A binder for the DUF3558 domain-containing protein from Amycolatopsis had to cover a chemically mixed surface, on which strands bearing acidic and basic side chains lay beside nonpolar patches on loops and helices. Covering a charged group costs it water, so the problem was to bury nonpolar surface while leaving charges paired or solvated. All structures and binding effects described here were computed, and none is an experimental measurement.

The target sequence was: MLLPAVALFALAGCSGTTGGQANPAPSTSEPPSSVPADARLPGPGVPKVREPIDTTKAAQDPCMVLTSDESKGFLGGPVPPKAENEAAGPSCGWFGGYEYEHASINVIVNGVDKRGLTSVYAAKGKLYKFFQPLAPADGYPLVAVDTTASRTFGECAASLGVRDDQVIEVVIRQPDSRKEKKNPCDSVHDVAVAIIGNLRGGR

The starting design, a minibinder of 77 residues, was: GGEELVEKEVEVEYNGVTYKFHARKWMDLDDPNDTEKTANAVPFDLEDGDALAVTATFTKDDDGLTFTDEVELIKID

Predicted structure:
Amino acid sequence: MLLPAVALFALAGCSGTTGGQANPAPSTSEPPSSVPADARLPGPGVPKVREPIDTTKAAQDPCMVLTSDESKGFLGGPVPPKAENEAAGPSCGWFGGYEYEHASINVIVNGVDKRGLTSVYAAKGKLYKFFQPLAPADGYPLVAVDTTASRTFGECAASLGVRDDQVIEVVIRQPDSRKEKKNPCDSVHDVAVAIIGNLRGGR
Amino acid sequence: GGEELVEKEVEVEYNGVTYKFHARKWMDLDDPNDTEKTANAVPFDLEDGDALAVTATFTKDDDGLTFTDEVELIKID
């Protein structure tokens, strides 16, 4: 039996800020130019979102991103949605158990990050060890990402660009019977298309 | 088949703000060979461009299921 390492919390005391002449003033915390942040998005090499989506309703009710018929279709049955607040924003999860072959969808409406896919692309090779642009979902850019170099078998996580300053995070696990038959990132793409339809009022 | 969703809420304090992450993974608690699972929470980009990455490890042994977490600050710039 391995005892968990007792995490001795650092005894704080680390206030070793040199009398640093860091320039914490506006010039350090602001962009180097007076150009508004939106005018600078997307960053170099980052796909543009040509038809920005209003995500206000999804931020207030994240489970609206999929209809019950859509989630039932993707998951193989009527998995109850569960709304939750994540660090990145409001989320909805459909976590199927044994009855639904452990299929799941989790969608996070990221309203905190203000750079959208620009942030995701900047994290390539740093935060994201796996980084694979996917086919756009109805013209909206989509990129599969993972903090580990290999995705868990049968799972895919992707960032969906819905505005130049906003993404929606989509994470899925395929039903156990489908894991060897379908690329899970194709499933993420299909879910992203459905989300876009619901957000644009196309239902 | 006998997998159950193991889940842990991880709270991270950074610059006086508490961030909540949920790490989730399916684990077969009845399978003696399924002894450890690692789950990555969806990471969070900070205002300064850095990111918080949270990993949870669920370990099953004779004493039951235990949980540990690791929080990493990733420098982007």

The substitution K75W made the modelled interaction weaker. In this binder loop, lysine and tryptophan alike only grazed target K126. The pose shifted, however, and binder I74 lost its packing against target L127, while binder I76 lost a backbone hydrogen bond to K126. The bulky ring may have disturbed its neighbours without adding a useful contact.

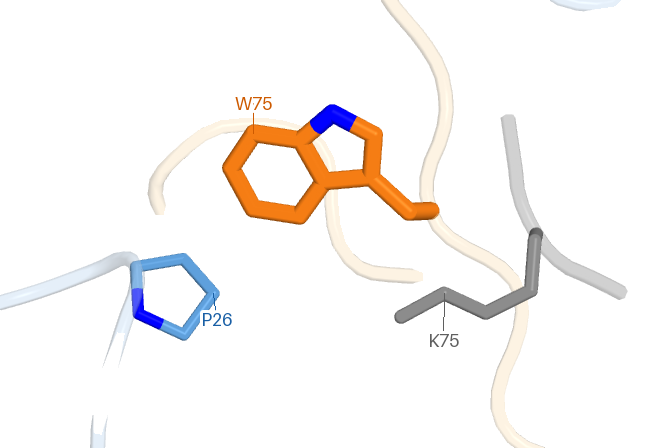
K75W near target P26, with the old side chain in gray, the new one in orange and the target in blue. The close-ups each come from a single predicted structure, whose polar contacts are dashed; only those that persist from model to model count as bonds in the text.

With E7A, the modelled interaction became far weaker. The glutamate, on the binder's first strand, had lain near the like charge of target E84, so removing it might have seemed helpful. The alanine variant could not be placed reliably on the target, and the contacts did not explain the loss.

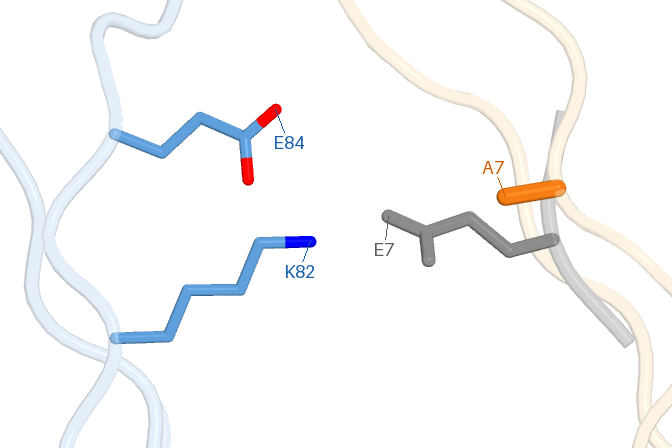
E7A laid onto the earlier design's pose, with target K82 and E84.

P43W weakened the modelled interaction. The binder's loop proline had rested against target L127 and Y128, whereas tryptophan met target A87 in a different pose. The large ring probably did not fit the original arrangement, and the starting design was retained.

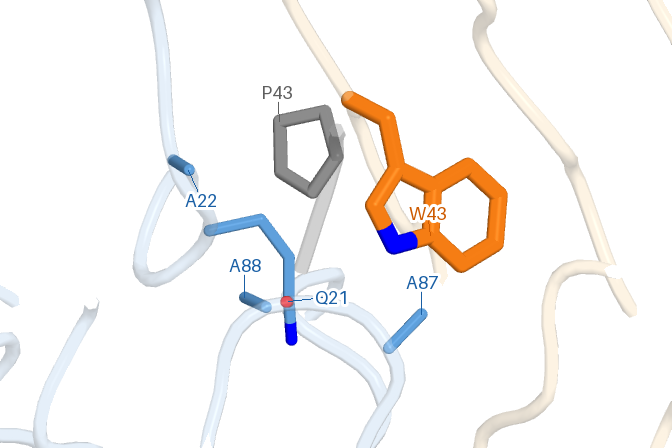
P43W with target Q21, A22, A87 and A88, the old binder laid onto the new pose.

D45I gave a stronger modelled interaction. On the binder's fourth strand, aspartate had pressed against target D113, bringing negative charges together. Isoleucine instead packed against target S119 and L127, plausibly both relieving repulsion and burying nonpolar surface. This variant became the best design so far and the basis for comparison.

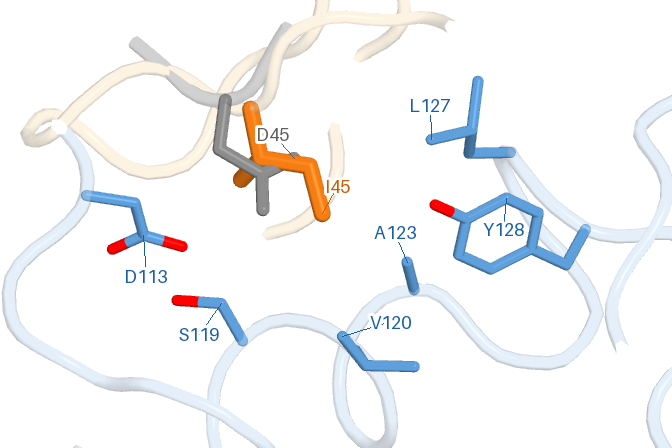
D45I among target D113, S119, V120, A123, L127 and Y128.

Y19L left the modelled interaction essentially unchanged. Leucine on the binder's second strand covered target A87 as tyrosine had, suggesting that this contact needed no aromatic ring. A hydrogen bond gained between binder K25 and target T152 brought no evident benefit.

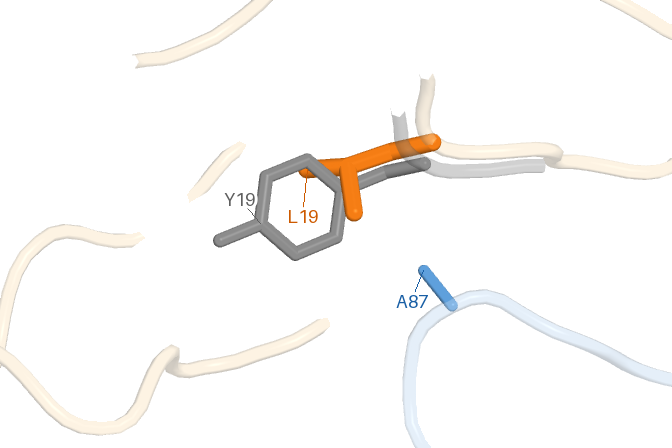
Y19L beside target A87.

The modelled interaction was about as strong with L5F. Both side chains reached from the binder's first strand to target F95, and pairing aromatic rings apparently offered no advantage over aliphatic packing.

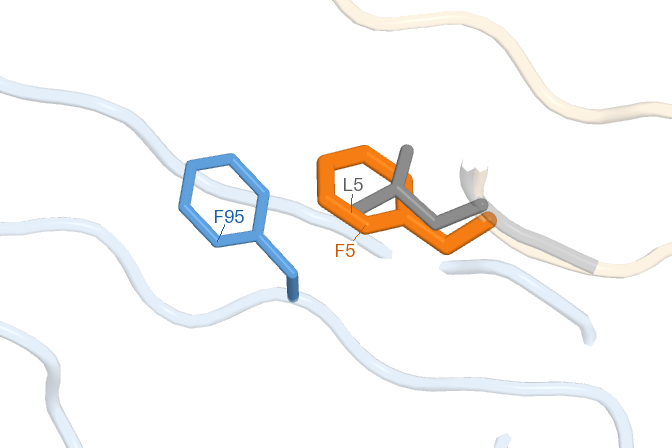
L5F beside target F95.

H22R made little difference to the modelled interaction. Histidine on the binder's second strand had touched target E84 and E86 and hydrogen-bonded to the latter. Arginine kept the packing but traded those bonds for a salt bridge to E84, close to the positive target K82. Elsewhere, binder R24 gained a hydrogen bond to target N106 and binder I76 lost its bond to target K126, so gains and losses may have cancelled.

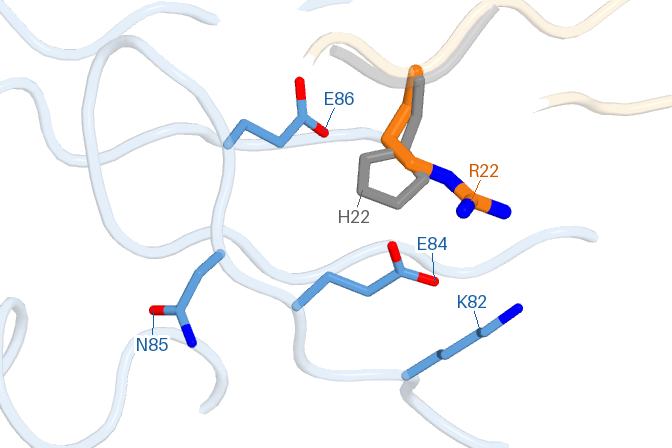
H22R with target K82, E84, N85 and E86.

With H22N, the modelled interaction held steady. Asparagine preserved the packing and hydrogen bonding to target E86 but no longer touched E84. The position thus seemed to accept polar side chains of quite different sizes opposite these acids.

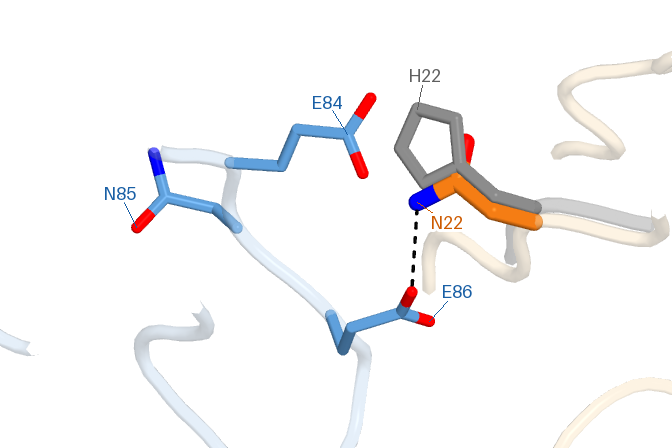
H22N with target E84, N85 and E86.

F44Y neither strengthened nor weakened the modelled interaction appreciably. On the binder's fourth strand, either ring lay against target A87, A88 and V112, and the added hydroxyl appeared to be tolerated. Binder I74 also gained contact with target K126.

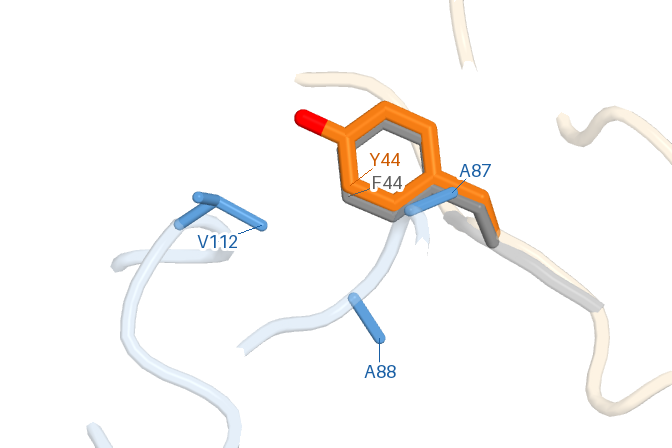
F44Y against target A87, A88 and V112.

After P43V, the modelled interaction remained about the same. The pose was different, and valine only brushed target G16 and A87, where proline had packed against L127 and Y128. The contacts did not explain this tolerance, but it suggested that losing proline was not by itself the problem with P43W.

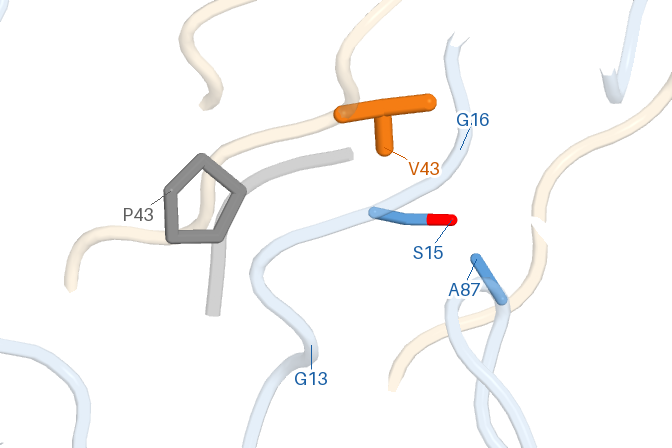
P43V with target G13, S15, G16 and A87, the old binder laid onto the new pose.

The charge reversal E7R had no clear effect on the modelled interaction. In the best design so far, the glutamate formed a salt bridge with target K82 while lying near target E84. Arginine bridged to E84 and lay near K82, so either charge met both attraction and repulsion. Together with E7A, this hinted that a long, charged side chain mattered more than its sign.

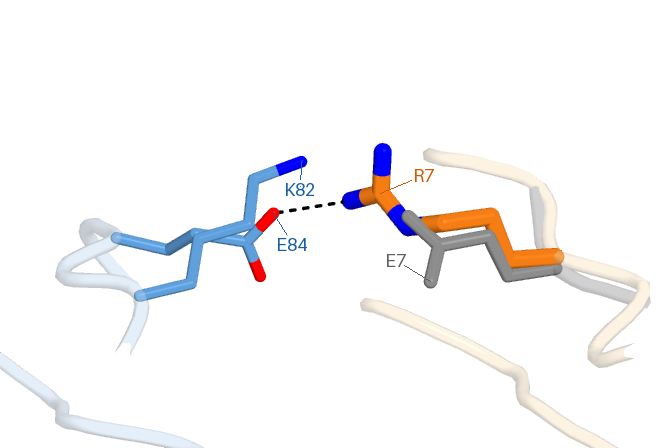
E7R beside target K82 and E84.

F21R made the modelled interaction far weaker. Phenylalanine on the binder's second strand had contacted target A87, whereas arginine formed a salt bridge with target E86. Binder E3 and W26 both lost contact with target R173, and E3 altered its hydrogen bonding to target H102. The new ion pair apparently could not compensate for losing a nonpolar ring that may have helped seat the sheet.

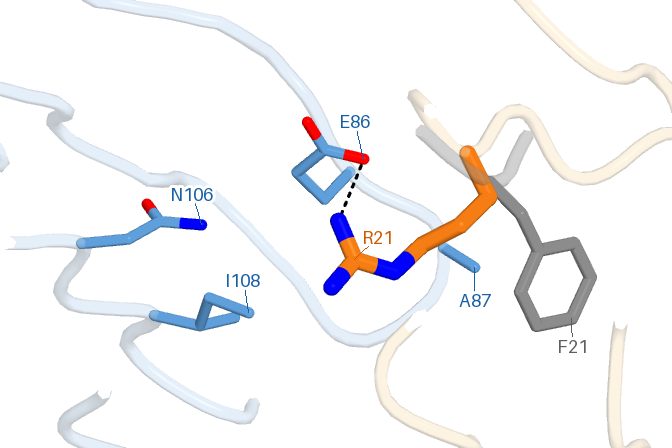
F21R with target E86, A87, N106 and I108.

E3Q produced a modelled interaction of similar strength. Glutamine on the binder's first strand kept the packing and backbone hydrogen bond to target H102, and replaced the salt bridge to target R173 with a hydrogen bond. The negative charge therefore seemed dispensable.

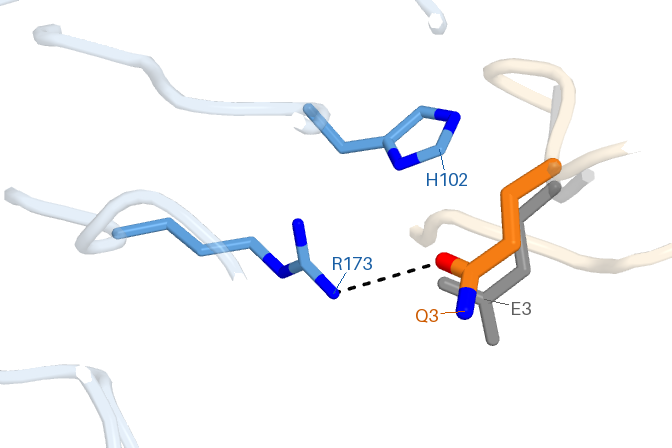
E3Q with target H102 and R173.

The modelled interaction grew weaker with F44W. Tryptophan met the same target residues as phenylalanine, A87, A88 and V112, so no lost contact accounted for the result. Since tyrosine had been tolerated, the fused rings were perhaps too bulky for this patch.

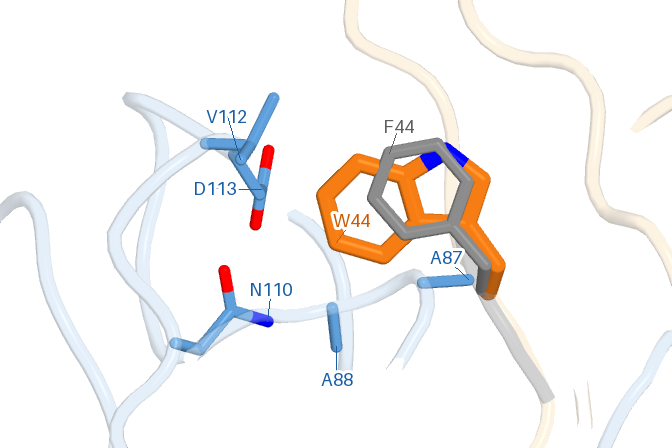
F44W among target A87, A88, N110, V112 and D113.

F67A strengthened the modelled interaction. Neither residue at this position on the binder's sixth strand made lasting contact with the target. The pose shifted and binder R24 lost its salt bridge to target E86, which did not explain the gain; an indirect effect through the binder's own packing was possible. F67A joined D45I in the best design so far.

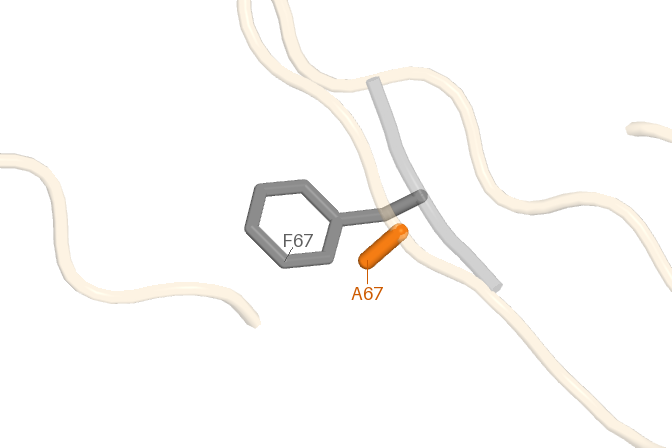
F67A, with no target residue near enough to be drawn.

D48T left the modelled interaction much as it was. Neither aspartate nor threonine in this binder loop engaged the target consistently, so the charge probably mattered little there.

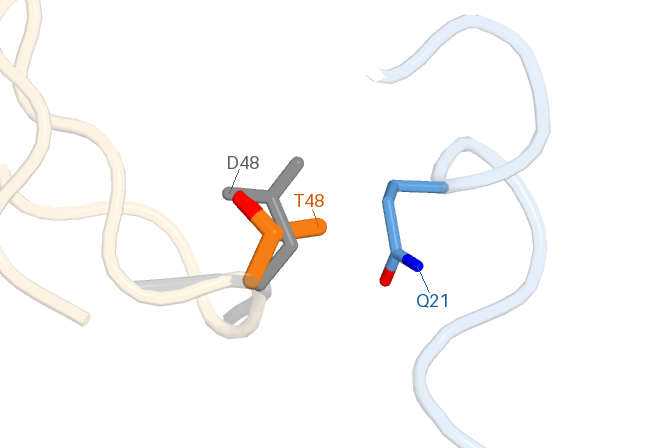
D48T with target Q21, the old binder laid onto the new pose.

With D77N, the strength of the modelled interaction scarcely moved. The binder's terminal aspartate had only skimmed target K126, and asparagine found no regular partner in the shifted pose, consistent with a marginal contact.

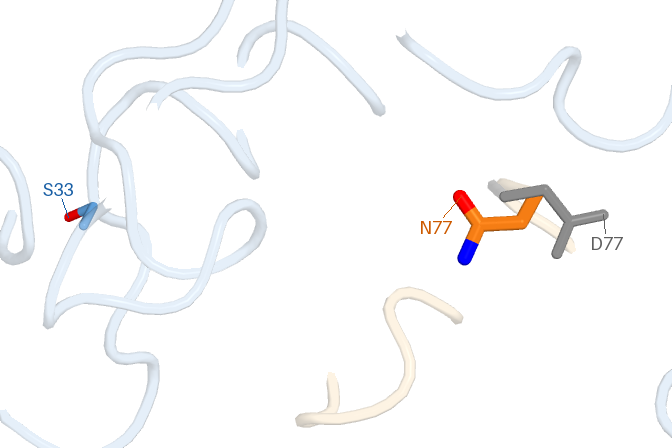
D77N with target S33.

E47P made the modelled interaction stronger and was kept. The binder's loop glutamate had lightly touched target V112, K114 and R115, while proline grazed only V112. As the pose shifted, binder E3 left target H102 and R173 and hydrogen-bonded to target S177 and the backbone of D176 and S177. Proline restricts the backbone and may have favored this seating by stiffening the loop.

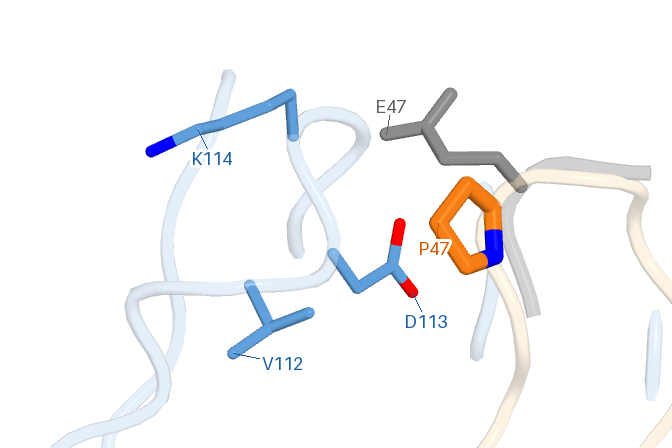
E47P near target V112, D113 and K114.

The best design overall was D45I/E47P/F67A. Its modelled interaction was far stronger than that of the starting design, and its interface was predicted with confidence.

Its sequence was: GGEELVEKEVEVEYNGVTYKFHARKWMDLDDPNDTEKTANAVPFILPDGDALAVTATFTKDDDGLTATDEVELIKID

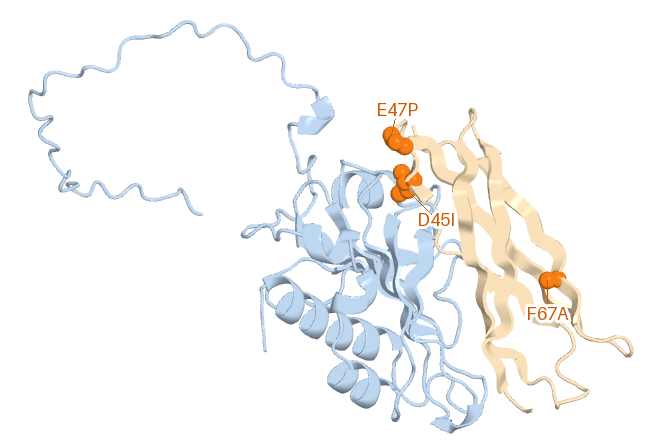
The final complex, with the target in pale blue, the binder in pale orange and the side chains of D45I/E47P/F67A as orange spheres.

The predictions favored a binder whose second strand lay along target A87, with a backbone hydrogen bond from binder K20 flanked by hydrophobic side chains at 19 and 21. Nonpolar packing continued from binder L5 to target F95, from W26 to the target surface around R173, and from a single aromatic ring at 44 to target A87, A88 and V112. Binder P43, I45, A51 and I74 gathered around target L127. The target's charged strands were met by a polar residue at binder position 22, a long side chain of either charge at 7, and salt bridges from R24 and K25 to target E84 and E155, respectively. Away from the main contacts, the predictions preferred proline at 47 and alanine at 67. They disfavored an acid at 45 beside target D113, arginine at 21, truncation to alanine at 7, and tryptophan at 43, 44 or 75.